# Fitting a nanobody to a sugar-binding domain

The target is the sugar-binding domain of a family 2 glycosyl hydrolase from Planctomycetota. The site spans several strands and neighbouring loops, with exposed arginines, an aspartate and a proline-rich stretch.

Target sequence: MHTIRLRRPWLRSIDPQSPPDKVDVPDTAPLAATGGDRVTYRRAFNRPTGLTPTDGVWLSISHYAADAIEVRINDTLISRSTAGEPIRVNITADLQTSNQLAITLKSSESSPAALDGAVTLEIESVDS

Starting nanobody (VHH): EVQLLESGGGLVQAGDSLRLSCAASGRTSSIDDMGWFRQAPGKEREFVAAISRSGGTTYYADSVKGRFTISRDNAKNTVYLQMNSLKPEDTAIYYCAASYSPVSPHAGKESEFDYWGQGTQVTVSS

The two are predicted to dock like this:
């Protein structure tokens, strides 16, 4: 298994009044959002090189601070979860040469939403 | 500051077609999904259609499926609504809307849209 960390660059949109800003993920020092009920993290990534037809590509999100998370690749919703559950989803069929990843976090105003865990691509090869 | 300006409304007869446009200006980098709502006299504003940031995903209210088509031109920061086979019950003020985040797959809630236009009147006479 081979892993690729998607650490930078990310654009973070925190509310309708603020311009997007550049952040690293894990986002360990987020600013509190005002006026917004959701935070979206976006980045591009390319299809990993050297994939064979039997390789699987999984998107893994180890931790996030939010009540709900939605994961989109190329505008398609590929995963949705509540209650802080980790994300691991097979994205092999969703990959294009160039991809847009969007992660939307929804939270109550009691604590800031943040993508404070690693986001990784996990490449699993099938031995033959 | 994101501003949305609708155009293309008017008075038409049943069976006619009409195309609405909505131009976005200001901080357009904040815009994600875009859509249309409408409000008939005496009724609550209702969802009509939405389109994803890339234009690859569209959503329609059941009452307009097969008759209306939403599209967007990101180079012009503009969303369109092509309305075919218009009926008197399509008479309403049509509002352009946009969000700073992707909307849900069952889009239709006003609360998911953050930016709103002033609206354009469409009147369909029998």
């Amino acid at each position: 298994m081979h892993t690729i960390r998607l650490r930078r660059p990310w654009l973070r949109s925190i509310d309708p009044q603020s311009p997007p800003d550049k952040v690293d993920v894990p986002d360990t020092a987020p600013l509190a959002a005002t006026g917004g009920d959701r935070v979206t993290y976006r980045r591009a990534f390319n299809r990993p090189t050297g994939l064979t037809p039997t390789d699987g590509v999984w998107l893994s999100i180890s931790h996030y601070a939010a009540d709900a998370i939605e994961v989109r690749i190329n505008d398609t919703l590929i995963s949705r979860s509540t209650a802080g559950e980790p994300i691991r989803v097979n994205i092999t069929a969703d990959l294009q040469t160039s991809n847009q990843l969007a992660i939307t976090l929804k939270s109550s105003e009691s604590s800031p939403a943040a993508l404070d865990g690693a986001v990784t691509l996990e490449i699993e090869s099938v031995d033959s | 500051e994101v501003q949305l300006l609708e155009s293309g409304g008017g008075l038409v007869q049943a069976g006619d077609s009409l195309r609405l446009s909505c131009a976005a200006s200001g901080r357009t980098s904040s815009i994600d999904d875009m859509g249309w709502f409408r409000q008939a006299p005496g009724k609550e504003r209702e969802f009509v259609a939405a389109i994803s940031r890339s234009g690859g995903t569209t959503y329609y209210a059941d009452s307009v499926k097969g008759r209306f088509t939403i599209s967007r031109d990101n180079a012009k920061n503009t969303v369109y609504l092509q309305m075919n086979s218009l009926k008197p019950e399509d008479t309403a003020i049509y509002y352009c809307a946009a969000s700073y985040s992707p909307v849900s797959p069952h889009a239709g809630k006003e609360s998911e849209f953050d930016y709103w236009g002033q609206g354009t009147q469409v009147t369909v006479s029998s």

All structures and binding effects here come from computation, not measurement. Residues are numbered sequentially along each chain, not by an antibody scheme. Each variant changes one binder residue in the current lead, the best design so far.

## CDR2 and CDR3

Problem: Should Ser52Asn be avoided?

Solution: Yes, predicted binding drops sharply. Ser52 in CDR2 sits against target Asp75 and hydrogen-bonds to it. Asparagine can also donate hydrogen bonds, so its extra bulk may be the trouble, but the variant yields no reliable bound structure to check.

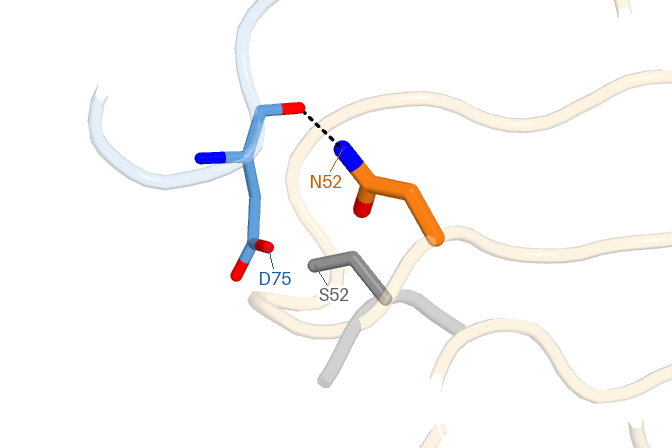
Ser52Asn beside target Asp75, with the old side chain gray, the new one orange and the target blue. Each close-up shows one of several predicted models, with close polar atoms joined by dashes; the text goes by what most predictions agree on, which may be fewer bonds.

Problem: How does the Tyr100Asp variant bind compared with the current lead?

Solution: It is predicted to bind far more weakly. Tyr100 in CDR3 lies against target Ser13, Ile14, Asp15, Pro16 and Arg38, and hydrogen-bonds to the Arg38 backbone. The variant cannot be placed with confidence. Aspartate is probably too short to cover this surface, and brings a like charge near Asp15.

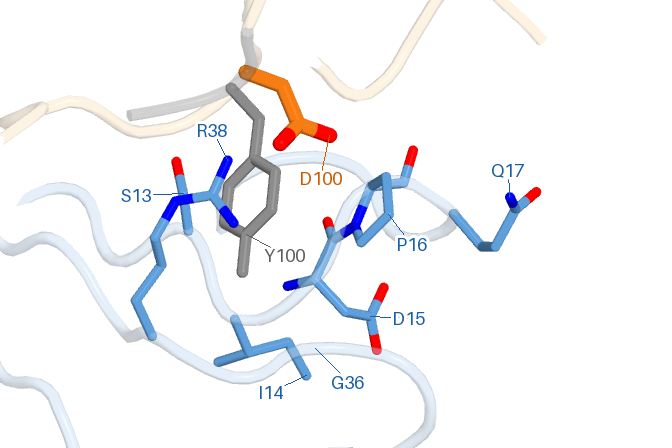
Tyr100Asp overlaid on the earlier pose, with target Ser13 to Gln17 and Arg38.

Problem: If Tyr100Leu were made, would binding suffer?

Solution: Yes, modelled binding suffers greatly, and no convincing complex emerges. Leucine is hydrophobic but lacks tyrosine's flat ring and hydroxyl, which suggests that nonpolar bulk alone is not enough here.

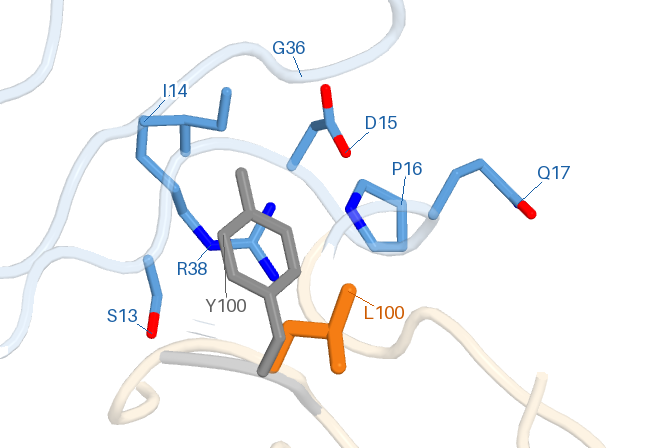
Tyr100Leu overlaid on the earlier pose, with target Ser13 to Gln17 and Arg38.

Problem: Is the Thr57Ser variant predicted to be the better binder?

Solution: No, it is predicted to be comparable, and the current lead stays. Thr57 in CDR2 only grazes target Asp75, as does serine. Removing the methyl group appears to cost little.

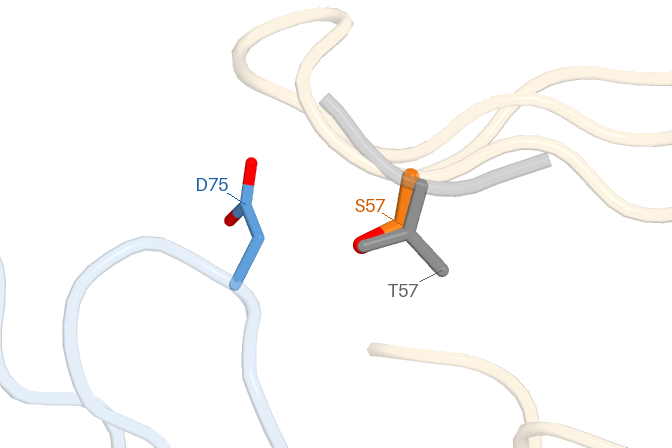
Thr57Ser beside target Asp75.

Problem: Should Thr57Val be avoided?

Solution: No, it boosts predicted binding, and this variant becomes the current lead. Valine keeps threonine's branched shape but replaces the hydroxyl with a methyl, and the glancing contact with target Asp75 becomes real packing. Closer fit probably explains the gain, even though the neighbour is charged.

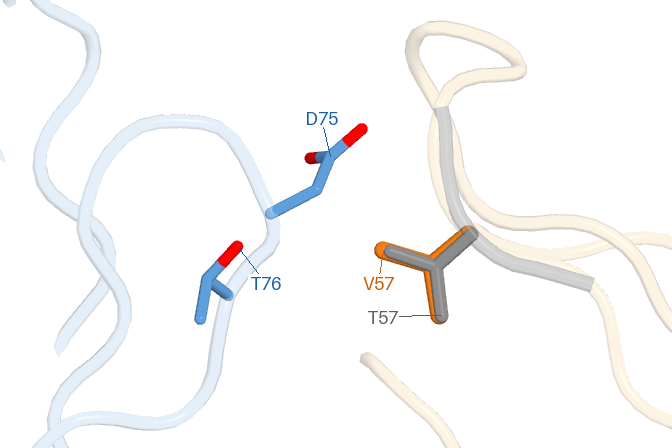
Thr57Val with target Asp75 and Thr76.

## Around the target's charged residues and Pro16

Problem: How does the Asp114Lys variant compare with the current lead?

Solution: Its computed binding is much weaker. Asp114 in CDR3 forms a salt bridge with target Arg38 and rests against Pro16. Lysine would set one positive charge against another, a likely reason why no dependable binding arrangement is found.

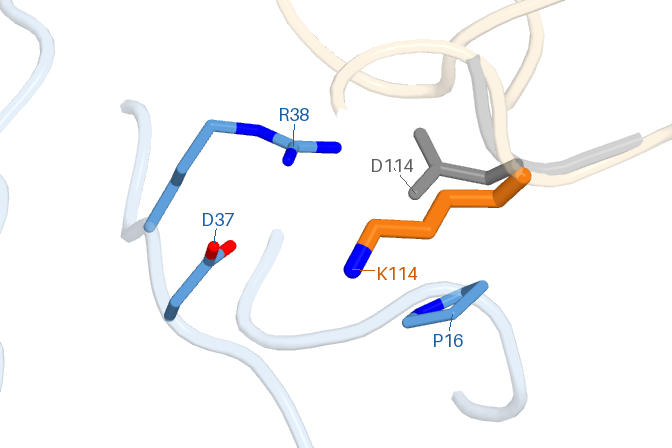
Asp114Lys overlaid on the earlier pose, with target Pro16, Asp37 and Arg38.

Problem: If Pro102Ser were made, would binding suffer?

Solution: Yes, binding is expected to suffer badly. Pro102 in CDR3 presses against target Arg72, while its binder neighbour Val103 makes a backbone hydrogen bond to the same arginine. The variant's placement is uncertain, but serine may give up both the ring's packing and its hold on the loop's shape.

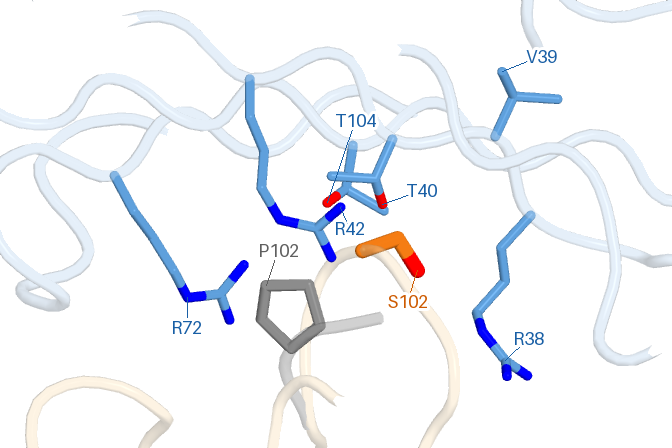
Pro102Ser overlaid on the earlier pose, near target Thr40, Arg42 and Arg72.

Problem: Is the Pro102Gly variant predicted to bind better?

Solution: No, it is predicted to be far worse, with no trustworthy complex. Glycine offers target Arg72 no side chain and frees the backbone, consistent with a need for proline's shape or rigidity.

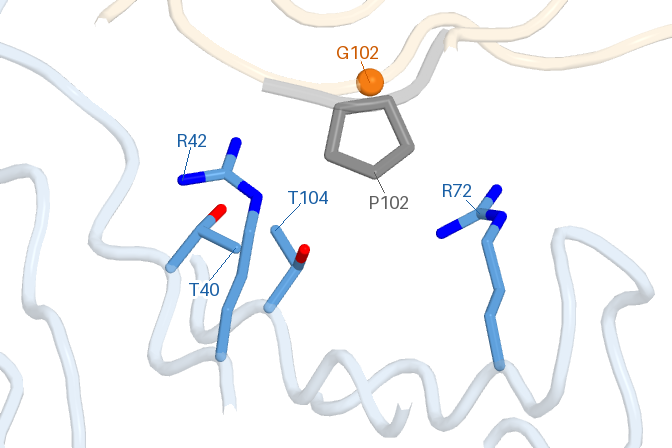
Pro102Gly overlaid on the earlier pose, with target Thr40, Arg42, Arg72 and Thr104.

Problem: Should Ser52His be avoided?

Solution: Yes, predicted binding falls steeply, and the nanobody's position becomes uncertain. Histidine, like asparagine, is polar but larger than serine. Both results suggest that the hydrogen bond to target Asp75 needs a small donor.

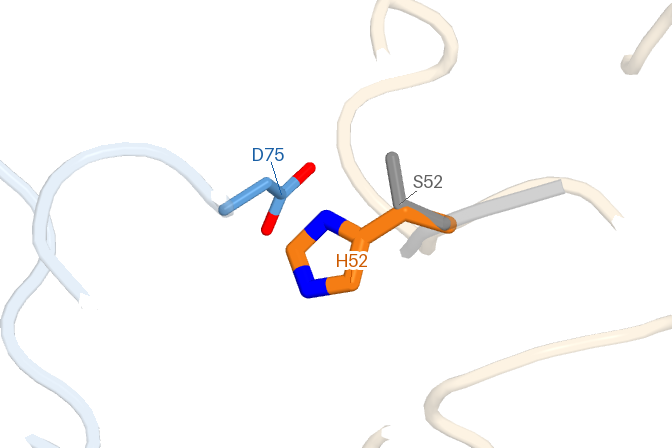
Ser52His overlaid on the earlier pose, beside target Asp75.

Problem: How does the Asp114Asn variant bind relative to the current lead?

Solution: It binds far more weakly in the prediction, with no well-defined complex. Asparagine has nearly aspartate's shape but no charge, which points to the salt bridge with target Arg38 as this position's main contribution.

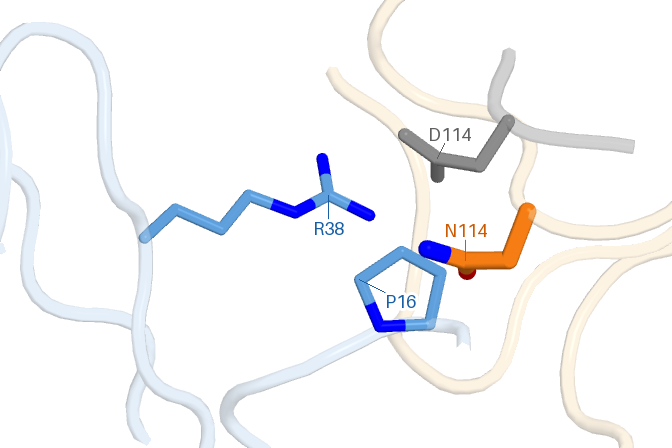
Asp114Asn with target Pro16 and Arg38.

Problem: If Pro102Tyr were made, would binding suffer?

Solution: Yes, computed binding suffers heavily. An aromatic ring can stack on an arginine such as target Arg72, but no credible fit appears here. With small and large replacements both losing, proline's compact, constrained ring seems to be what counts.

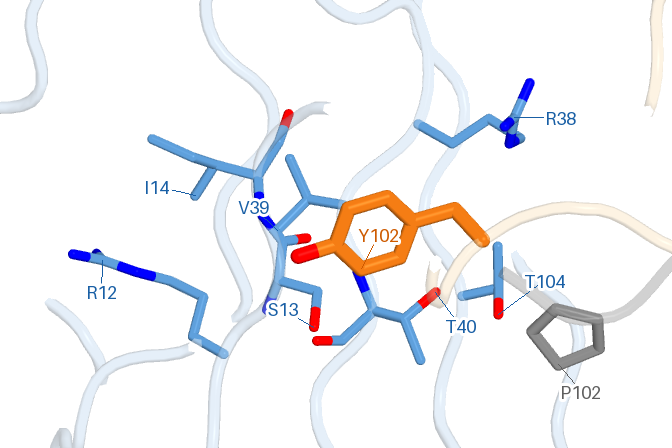
Pro102Tyr overlaid on the earlier pose, near target Arg12 to Ile14 and Arg38 to Thr40.

Problem: Is the Tyr115Arg variant predicted to be the better binder?

Solution: No, it is predicted to be much worse. Tyr115 in CDR3 lies against target Pro16 and hydrogen-bonds to its backbone. Aromatic rings pair well with proline, and a flexible, charged arginine probably cannot substitute, although its own contacts are too uncertain to read.

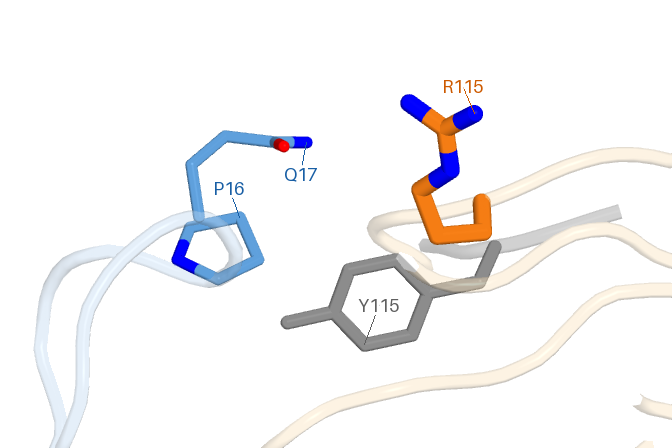
Tyr115Arg with target Pro16 and Gln17.

## The rim and the salt bridges

Problem: Should Gly56Ala be avoided?

Solution: No, it improves predicted binding, and Ala56 joins Val57 in the current lead. Gly56 in CDR2 just brushes target Asp75, and alanine brushes both Asn74 and Asp75. Elsewhere, binder Pro102 gains packing against target Thr40. These small shifts do not clearly explain the gain, though alanine may steady the loop.

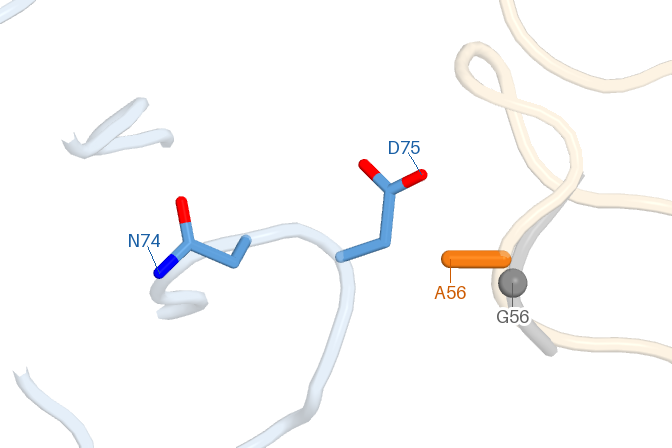
Gly56Ala with target Asn74 and Asp75.

Problem: How does the Ser30Leu variant compare with the current lead?

Solution: It is expected to bind much more weakly, and it has no reliable placement. Ser30 in CDR1 only skims target Ser18, Pro19 and Pro20, so its contacts do not account for the loss. Leucine may crowd that loop or disturb CDR1.

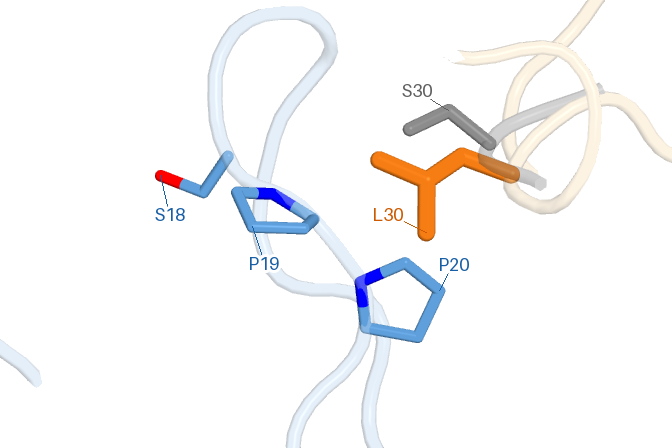
Ser30Leu overlaid on the earlier pose, with target Ser18, Pro19 and Pro20.

Problem: If Asp114Asn were made with Ala56 now present, would binding suffer?

Solution: Yes, predicted binding again suffers severely. This time the contacts can be read: the salt bridge dwindles to a faint touch on target Arg38, and this position's packing against Pro16 is gone. Binder Arg27 also loses its packing against target Pro19. This strengthens the case for a negative charge at binder position 114.

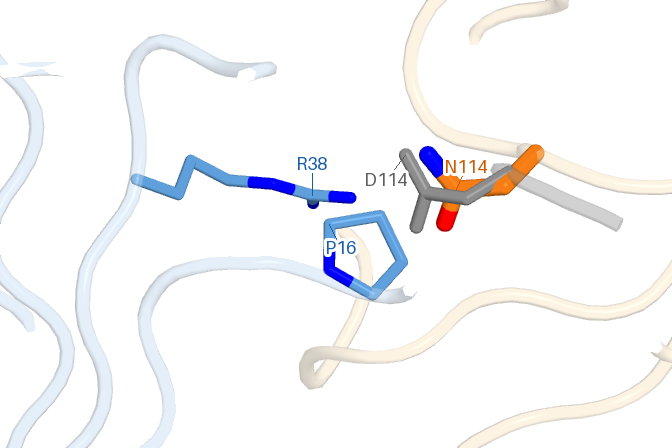
Asp114Asn beside target Pro16 and Arg38.

Problem: Is the Asp32Trp variant predicted to bind better?

Solution: No, it is predicted to be far worse. Asp32 in CDR1 forms a salt bridge with target Arg42, whereas tryptophan lies across target Thr40, Arg42 and Ala102. Binder Tyr100 gains a hydrogen bond to the backbone of target Ile14. However, binder Ser101 loses its packing against target Arg38 and its hydrogen bond to Thr40, and binder Arg27 stops packing against target Gln17. The added surface apparently cannot repay the lost charge pair and disturbed neighbours.

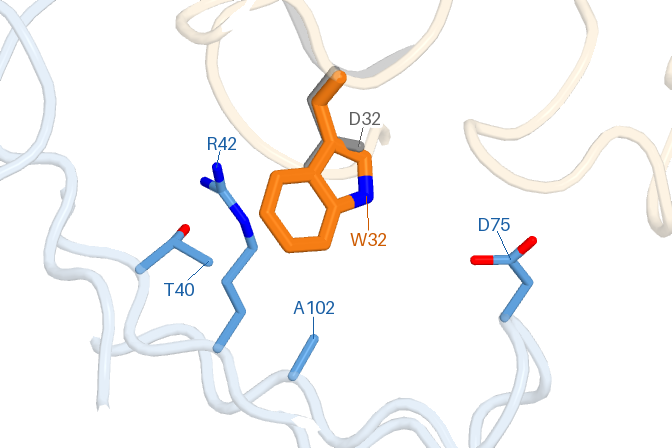
Asp32Trp with target Thr40, Arg42, Asp75 and Ala102.

## The whole interface

The best design carries Gly56Ala and Thr57Val. It is predicted to bind far better than the start, with a confidently modelled interface.

Final sequence: EVQLLESGGGLVQAGDSLRLSCAASGRTSSIDDMGWFRQAPGKEREFVAAISRSGAVTYYADSVKGRFTISRDNAKNTVYLQMNSLKPEDTAIYYCAASYSPVSPHAGKESEFDYWGQGTQVTVSS

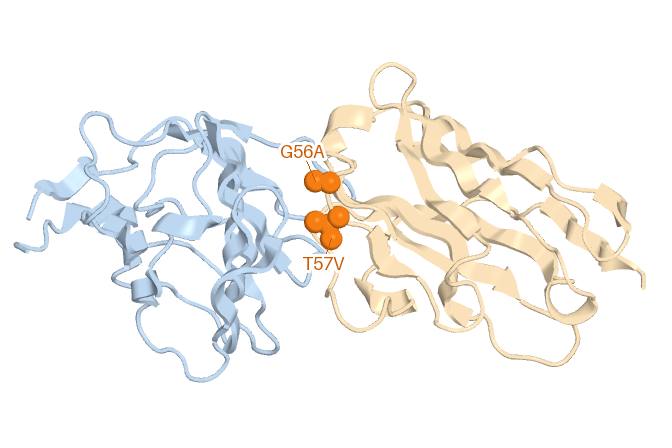
The final complex, with the target pale blue, the binder pale orange and the changed side chains, Ala56 and Val57, as orange spheres.

The predictions favor acidic binder residues opposite two target arginines: Asp32 facing Arg42, and Asp114 facing Arg38. They also favor tyrosines at binder positions 100 and 115 around target Pro16, proline at 102 against target Thr40 and Arg72, and a small hydrogen-bond donor, serine, at 52 beside target Asp75.

They disfavor removing those charges, replacing those rings, or adding bulk at binder positions 30 and 52. The predicted gains come from small nonpolar side chains, alanine at 56 and valine at 57, where CDR2 at first makes only light contact with the target's Asp75 loop.